Engineer: A loop glutamate on our target, an Enterococcus LysM domain protein, meets both the framework and the binding loops of a nanobody.

The target is: MAKEKKASSKEENKKELSKTTQKTIHTVSEGETASEIATRYHMSLRKLLDLNELESSNQVTEGIRLLVE

The starting nanobody is: QVQLVESGGGLVQAGGSLRLSCAASGSTISSMSTGWYRQAPGKQRELVAAIIKYDLERYGDFVKGRFTISRGNAKNTVYLQMNSLSVEDTAVYYCAARTRRSGGRRYKYWGQGTQVTVSS

Computed backbone of the complex, before any changes:
């Protein structure tokens, strides 16, 4: 046990509180794919793209805010 | 039935600006996803900009911050402000709208288009 960890860049102890809150907008994270987002929100990739006026999954890039209703 | 009428196209010098308008009738613009598409000769129609639910905006990659879509609800009109125009922006610009319907499918309505020509 000789591992010096780098200092924490951020403290984050807040728990998700409620499952009754449903997101309506999802901000795309670095490396996250459209298929993963569609699966997370229980819809097909095609439905996700159509809902957001996107033509292909390549347009789902980091920082884009997606409707996930 | 929704009708869409575009205006504001024309001839403009490279580097110039134009503002396109799309007047809607037959439905309230705020209840629809609305936007602008363009088509140059020999090319496929492509998304320029759209406003969707919750006023989220979409822009084609070629826009690169030069264009801004907006909505004037009192006039039931969607606008496209186009700045820093270049010859590659020459195309027919179409207004389009989708409404929500039972059964999950949305109908898409198109205007007749307005020509934008950018001279060098």
């Amino acid at each position: 046990m000789a591992k010096e960890k780098k200092a924490s860049s951020k403290e984050e102890n807040k728990k998700e509180l409620s499952k009754t809150t449903q997101k309506t907008i999802h901000t795309v994270s670095e490396g996250e794919t459209a298929s993963e987002i569609a699966t997370r929100y229980h819809m097909s990739l095609r439905k996700l793209l159509d809902l957001n006026e996107l033509e292909s999954s390549n347009q789902v890039t980091e920082g884009i805010r997606l409707l996930v209703e | 039935q929704v009708q869409l009428v575009e205006s504001g196209g024309g001839l403009v010098q490279a580097g110039g600006s134009l503002r396109l308008s799309c007047a809607a009738s037959g439905s309230t613009i705020s209840s629809m996803s609305t936007g602008w598409y363009r088509q140059a000769p020999g090319k496929q129609r492509e998304l320029v900009a759209a406003i969707i639910k919750y006023d989220l905006e979409r822009y084609g990659d070629f826009v690169k911050g030069r264009f801004t879509i907006s909505r004037g609800n009192a006039k039931n009109t969607v606008y496209l402000q186009m700045n820093s125009l270049s010859v590659e922006d020459t195309a027919v610009y179409y207004c389009a709208a989708r409404t929500r319907r039972s059964g999950g499918r949305r109908y898409k309505y198109w205007g007749q288009g307005t020509q934008v020509t950018v001279s060098s």

Analyst: That is target E53, contacted by binder Y37, I52 and R98, with numbering sequential along each chain. All structures and outcomes here are predictions, so experiments might show something different.

Engineer: The first candidate makes K53Q and R105Y. In CDR2, K53 touches target L67 and pairs with E69, while R105 in CDR3 has no steady partner. What happens?

Analyst: Predicted affinity increases, and this becomes the working design. The pose shifts, Q53 keeps target L67, and Y105 rests on target L51 and hydrogen-bonds to its backbone. That may outweigh the lost salt bridge.

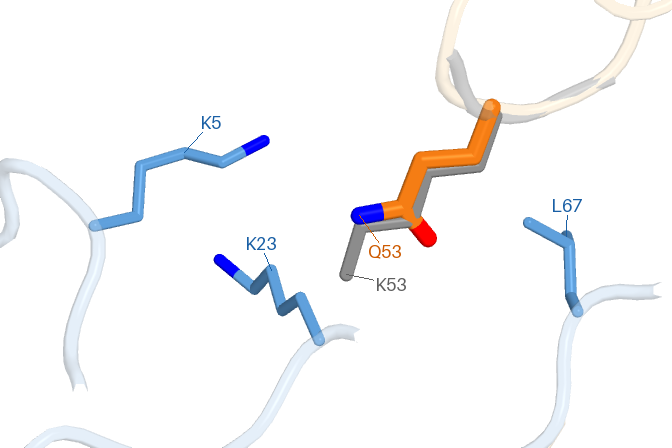
K53Q, with the old side chain gray, the new one orange, and target K5, K23 and L67 blue. The close-ups each come from a single predicted structure, whose polar contacts are dashed; the text counts only contacts that most of the models share.

Engineer: What about Y54M, L56H, R58Y and S102T? Y54 lies against target K23, I25 and L67, and L56 against target R65 and L67. R58 hydrogen-bonds to target N52 and R65, and S102 grazes target E69.

Analyst: This is expected to be a much weaker binder, so it is dropped. No reliable pose emerges, though losing R58's hydrogen bonds is a plausible cost.

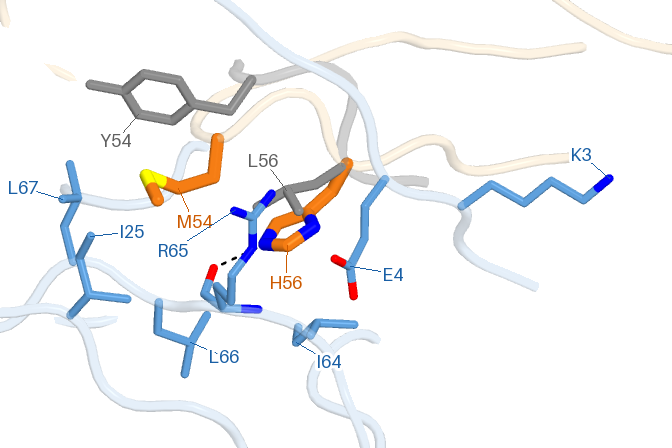
Y54M and L56H near target I25, R65 and L67.

Engineer: And R98Q with Y105E? R98 forms salt bridges with target D50 and E53, and Y105 holds target L51.

Analyst: They are expected to reduce affinity and are not kept. The pose is uncertain, but removing a positive charge and adding a negative one probably suits this acidic patch poorly.

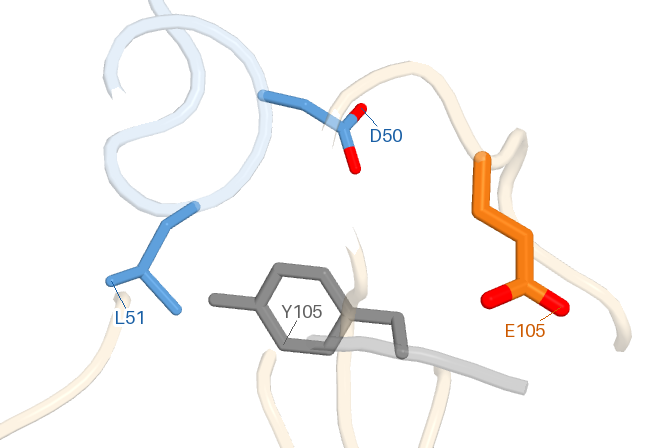
Y105E beside target D50 and L51.

Engineer: Next come L56I and R101D. L56 touches target R65 and L67, while R101 has no lasting contact.

Analyst: Predicted affinity decreases, so the working design stands. With no dependable pose, contacts cannot explain why.

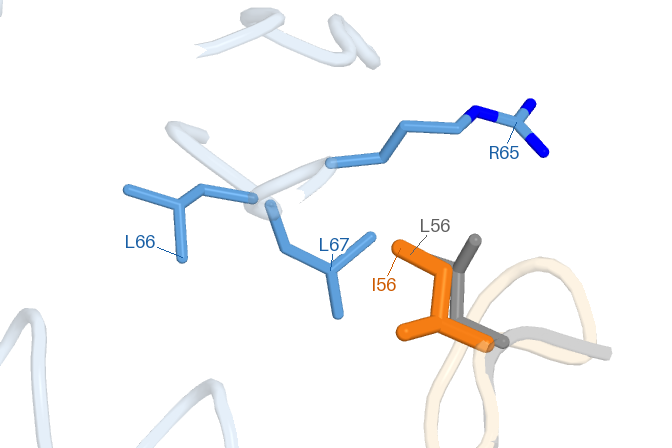
L56I beside target R65, L66 and L67.

Engineer: Suppose R101D comes with R100F, when neither CDR3 arginine steadily touches the target?

Analyst: That is expected to be a much stronger binder, and both edits carry forward. In a shifted pose, F100 meets target T20, while D101 hydrogen-bonds to target T21 and pairs with K23. Binder Q53 also bonds to those two residues. A less positive CDR3 may fit this lysine-bearing loop better, though neither edit can take sole credit.

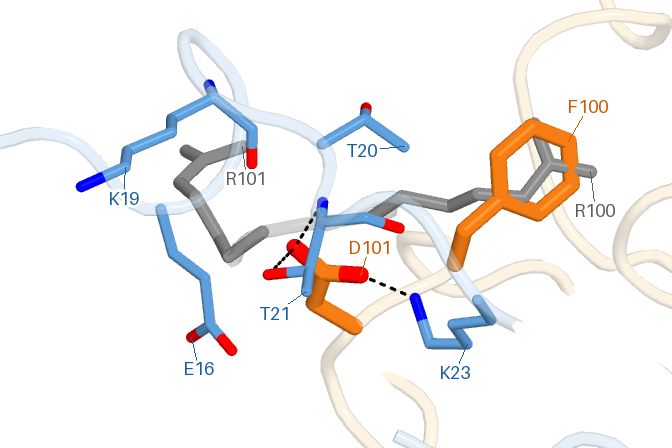
R101D and R100F near target T20, T21 and K23.

Engineer: How about Q53A, T99D, F100D and Y105R? Q53 bonds to target T21 and K23, and F100 touches target T20. T99 and, in this pose, Y105 lack steady partners.

Analyst: The set is predicted to destabilize the complex greatly and is discarded. R105 gains a salt bridge to target E53, but A53 loses the hydrogen bonds and D100 finds no partner, probably loosening the hold on the target's T20 to K23 loop.

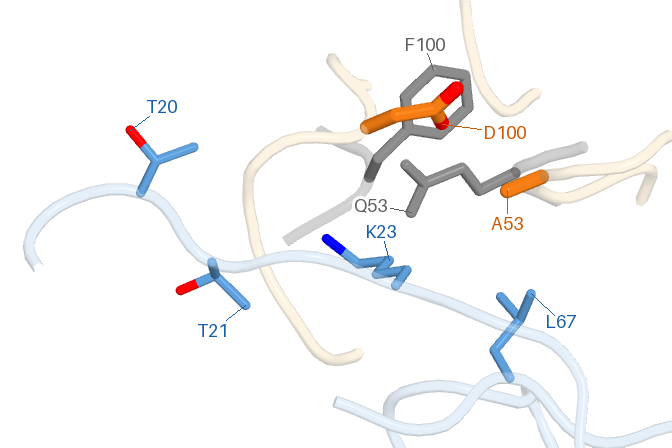
Q53A and F100D with target T20, T21, K23 and L67.

Engineer: Now take S33T, L56I, G104S and K108R. L56 contacts target I25, R65 and L67, G104 brushes target D50, and S33 and K108 make no steady contact.

Analyst: Together they are predicted to be helpful, and all join the working design. T33 in CDR1 presses against target E53, and R108 forms a salt bridge with it. I56 retains only target R65, S104 still brushes target D50, and framework L47 gains a backbone hydrogen bond to target E55. Fuller enclosure of the target's E53 may explain the gain.

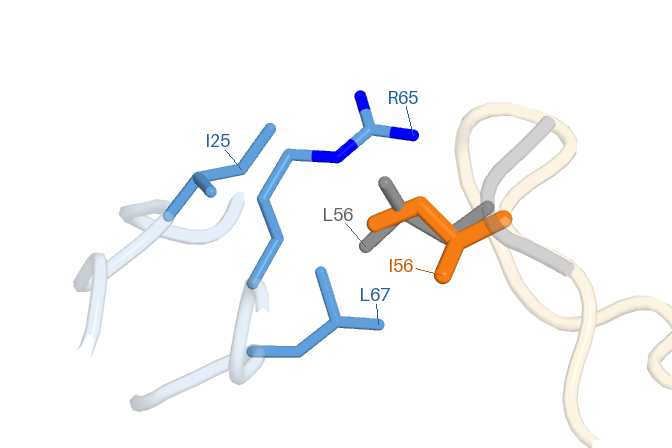
L56I beside target I25, R65 and L67.

Engineer: What of T33S, I56F, F100R and D101R? T33 touches target E53, I56 touches target R65, F100 skims target T20, K23 and L51, and D101 holds target T20, T21 and K23.

Analyst: Predicted affinity decreases sharply, and none is kept. There is no trustworthy pose, but the restored arginines may repel target K23 where aspartate attracted it.

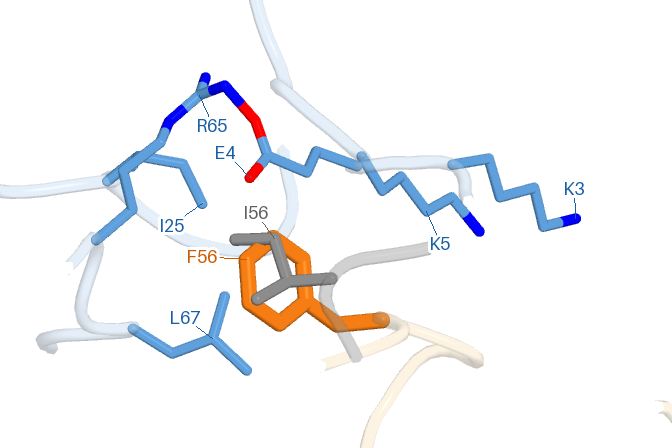
I56F near target I25, R65 and L67.

Engineer: Consider R98Y and Y105R. R98 pairs with target E53 and bonds to the backbone of D50 and L51. Y105 now lies against target K47, D50 and L51 and bonds to E69.

Analyst: The pair is predicted to be very harmful and is left out. Y98 hydrogen-bonds to target E53 but offers no charge, and R105 has no steady contact. Both losses could matter.

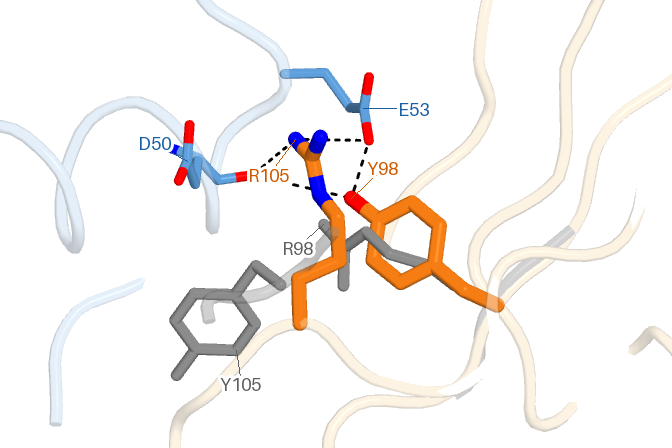
Y105R and R98Y with target D50 and E53.

Engineer: Another candidate has Y54F, R98T, F100D and G103A. Y54 bonds to the target's K23 backbone, and R98 holds target D50, L51 and E53. F100 and G103 make only glancing contacts.

Analyst: It is expected to be a far weaker binder and is set aside. The pose is unresolved, but phenylalanine lacks tyrosine's hydroxyl and threonine lacks arginine's reach and charge, so polar contacts probably suffer.

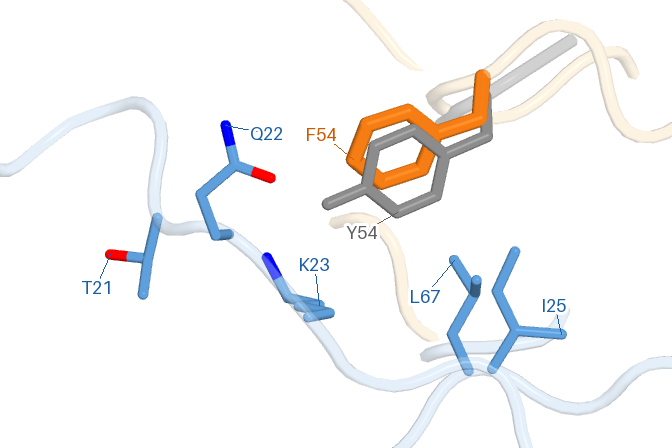
Y54F near target K23, I25 and L67.

Engineer: What do I52L and R58Y do? I52 sits against target N52, E53 and L67. R58 bonds to the target's N52 side chain and the backbone of N52 and R65.

Analyst: They are expected to reduce affinity substantially, so neither stays. L52 keeps the same partners, whereas Y58 merely leans on target L54. The lost arginine hydrogen bonds are the likelier cause, since one hydroxyl cannot span the same acceptors.

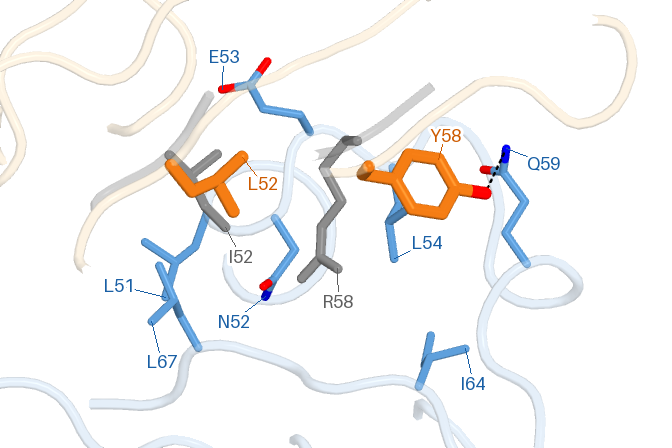
R58Y and I52L with target N52, E53, L54 and L67.

Engineer: And Q53A with F100R? Q53 hydrogen-bonds to target T21 and K23, and F100 lightly touches target T20, K23 and L51.

Analyst: Predicted affinity decreases markedly, leaving the working design unchanged. A53 only touches target L67, R100 has no steady partner, and D101 loses its bond to the target's T21 backbone. The grip on that loop seems to slip.

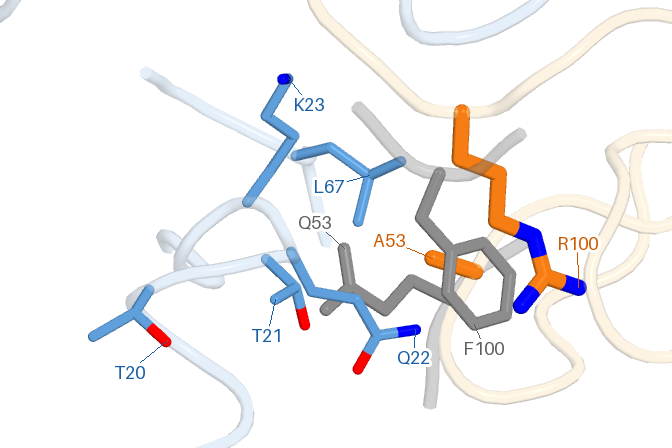
Q53A and F100R near target T20, T21, K23 and L67.

Engineer: Then Y54M and R106N? Y54 covers target K23, I25 and L67 and bonds to the K23 backbone. R106 sits near the like-charged target R46.

Analyst: These are predicted to destabilize the complex and are not adopted. N106 removes the like-charge pairing, and M54 keeps the packing but not the hydrogen bond. Binder Q53 and D101 also lose their bonds to the target's T21 backbone, so the losses may exceed any electrostatic relief.

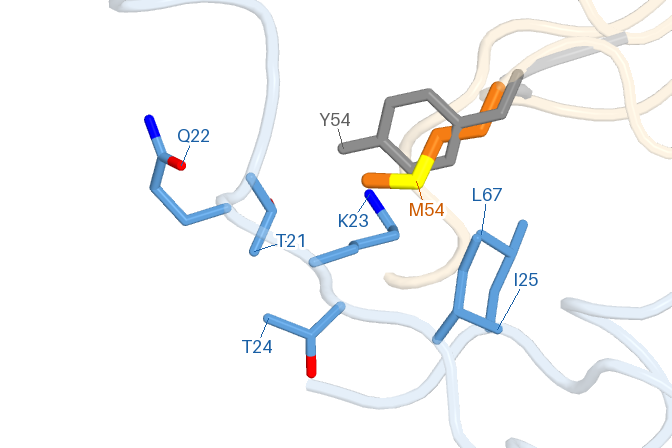
Y54M beside target K23, I25 and L67.

Engineer: How do A50V, Y54L, S104R and Y105N fare? A50 touches target E53, Y54 has those same contacts, S104 grazes target D50, and Y105 engages target K47, D50, L51 and E69.

Analyst: They are predicted to be strongly harmful and are dropped. V50 keeps target E53, and R104 reaches target D50, E53 and E55. However, binder L54 packs without the hydrogen bond and N105 disengages, suggesting the tyrosines supply more than the new contacts replace.

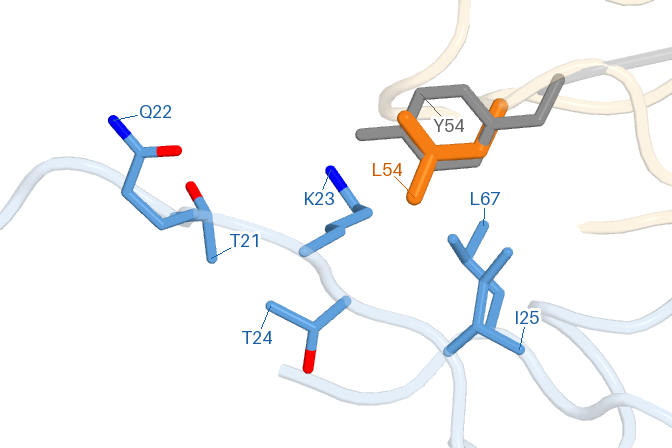
Y54L near target K23, T24, I25 and L67.

Engineer: What about Y54I and R58L? Y54 bonds to the target backbone at K23, and R58 does so at target N52 and R65.

Analyst: This candidate is expected to be a much weaker binder and goes no further. No pose is reliable, but neither aliphatic side chain can hydrogen-bond, a likely handicap.

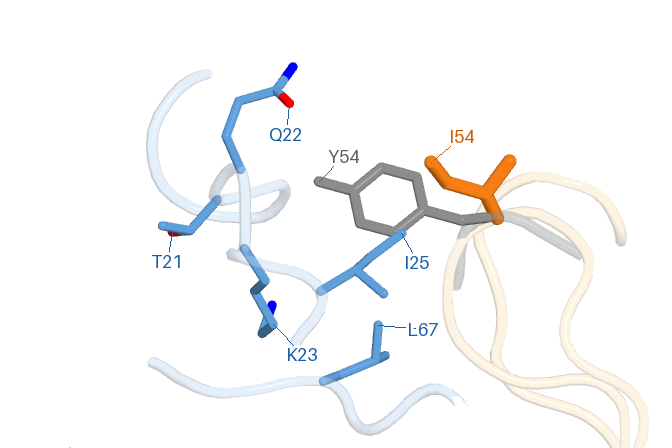
Y54I beside target K23, I25 and L67.

Engineer: Take R98S, F100W, D101I and Y105I. R98 and Y105 engage the region around target D50 and L51, F100 skims its edge, and D101 holds target T20, T21 and K23.

Analyst: Predicted affinity decreases steeply, so the working design remains. W100 settles on target D50 and L51, and binder R106 pairs with target E53. Yet S98 hardly reaches that glutamate, and I101 and I105 lack steady contacts. The additions apparently cannot replace the lost polar anchors.

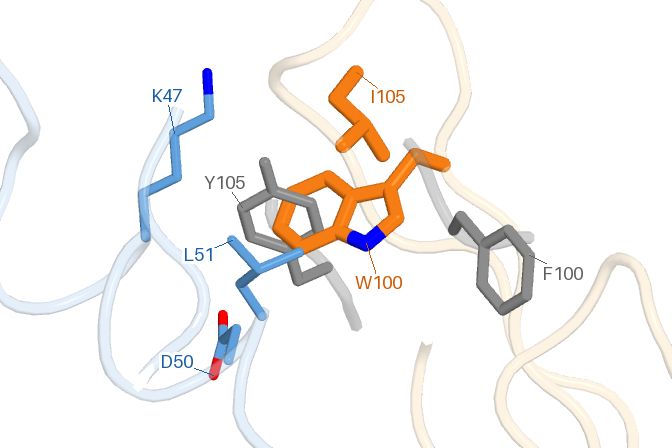
Y105I and F100W with target K47, D50 and L51.

Engineer: And R98F with S104K? R98 binds target E53 and the D50 and L51 backbone, while S104 just brushes target D50.

Analyst: They are predicted to destabilize the complex severely and are rejected. F98 has no steady contact, and K104 only grazes target K47. Losing the arginine's salt bridge and hydrogen bonds is the probable reason.

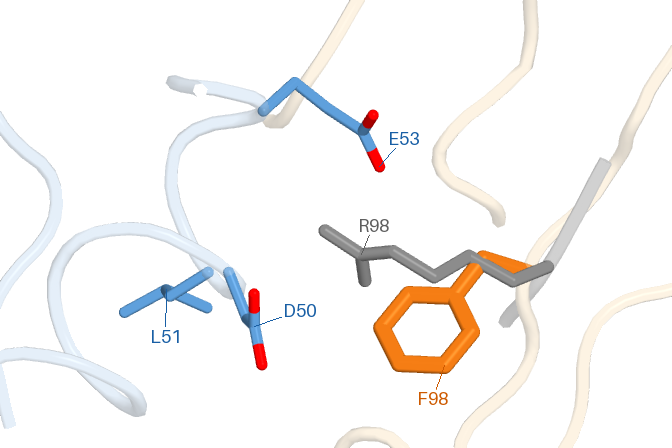
R98F near target D50, L51 and E53.

Engineer: Which design comes out best overall?

Analyst: The one carrying S33T, K53Q, L56I, R100F, R101D, G104S, R105Y and K108R. It is expected to be a much stronger binder than the start, with a confidently modelled interface.

Its sequence is: QVQLVESGGGLVQAGGSLRLSCAASGSTISSMTTGWYRQAPGKQRELVAAIIQYDIERYGDFVKGRFTISRGNAKNTVYLQMNSLSVEDTAVYYCAARTFDSGSYRYRYWGQGTQVTVSS

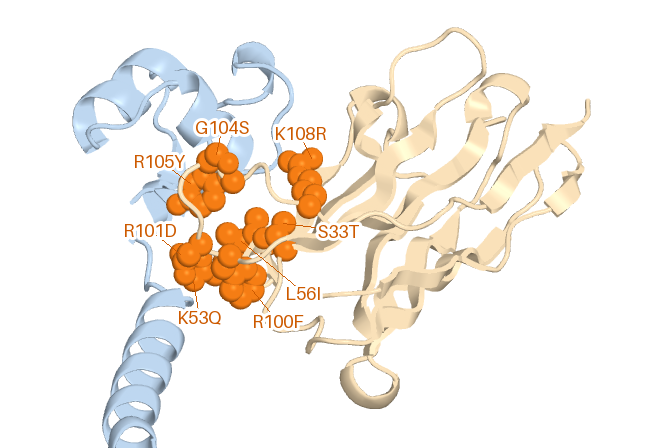
The final complex, with the target pale blue, the binder pale orange, and side chains that differ from the start as orange spheres.

Engineer: So what does this target want from a binder?

Analyst: The predictions favor surrounding target E53, with salt bridges from binder R98 and R108, a hydrogen bond from Y37, and packing from T33, L47, A50 and I52. At the target's T20 to K23 loop, they favor an acidic binder D101 and a polar Q53, with phenylalanine preferred to a charge at binder position 100.

They also favor side chains that both pack and hydrogen-bond: Y54 over target K23, I25 and L67, R58 at target N52, and Y105 between the target's K47 to L51 stretch and E69. Every candidate replacing binder Y54, R58, R98 or Y105 has lower predicted affinity, although the edits always come in groups, so individual roles are inferred. The predictions argue against trading those hydrogen bonds for hydrophobic contact alone, or returning arginines to binder positions 100 and 101 near target K23.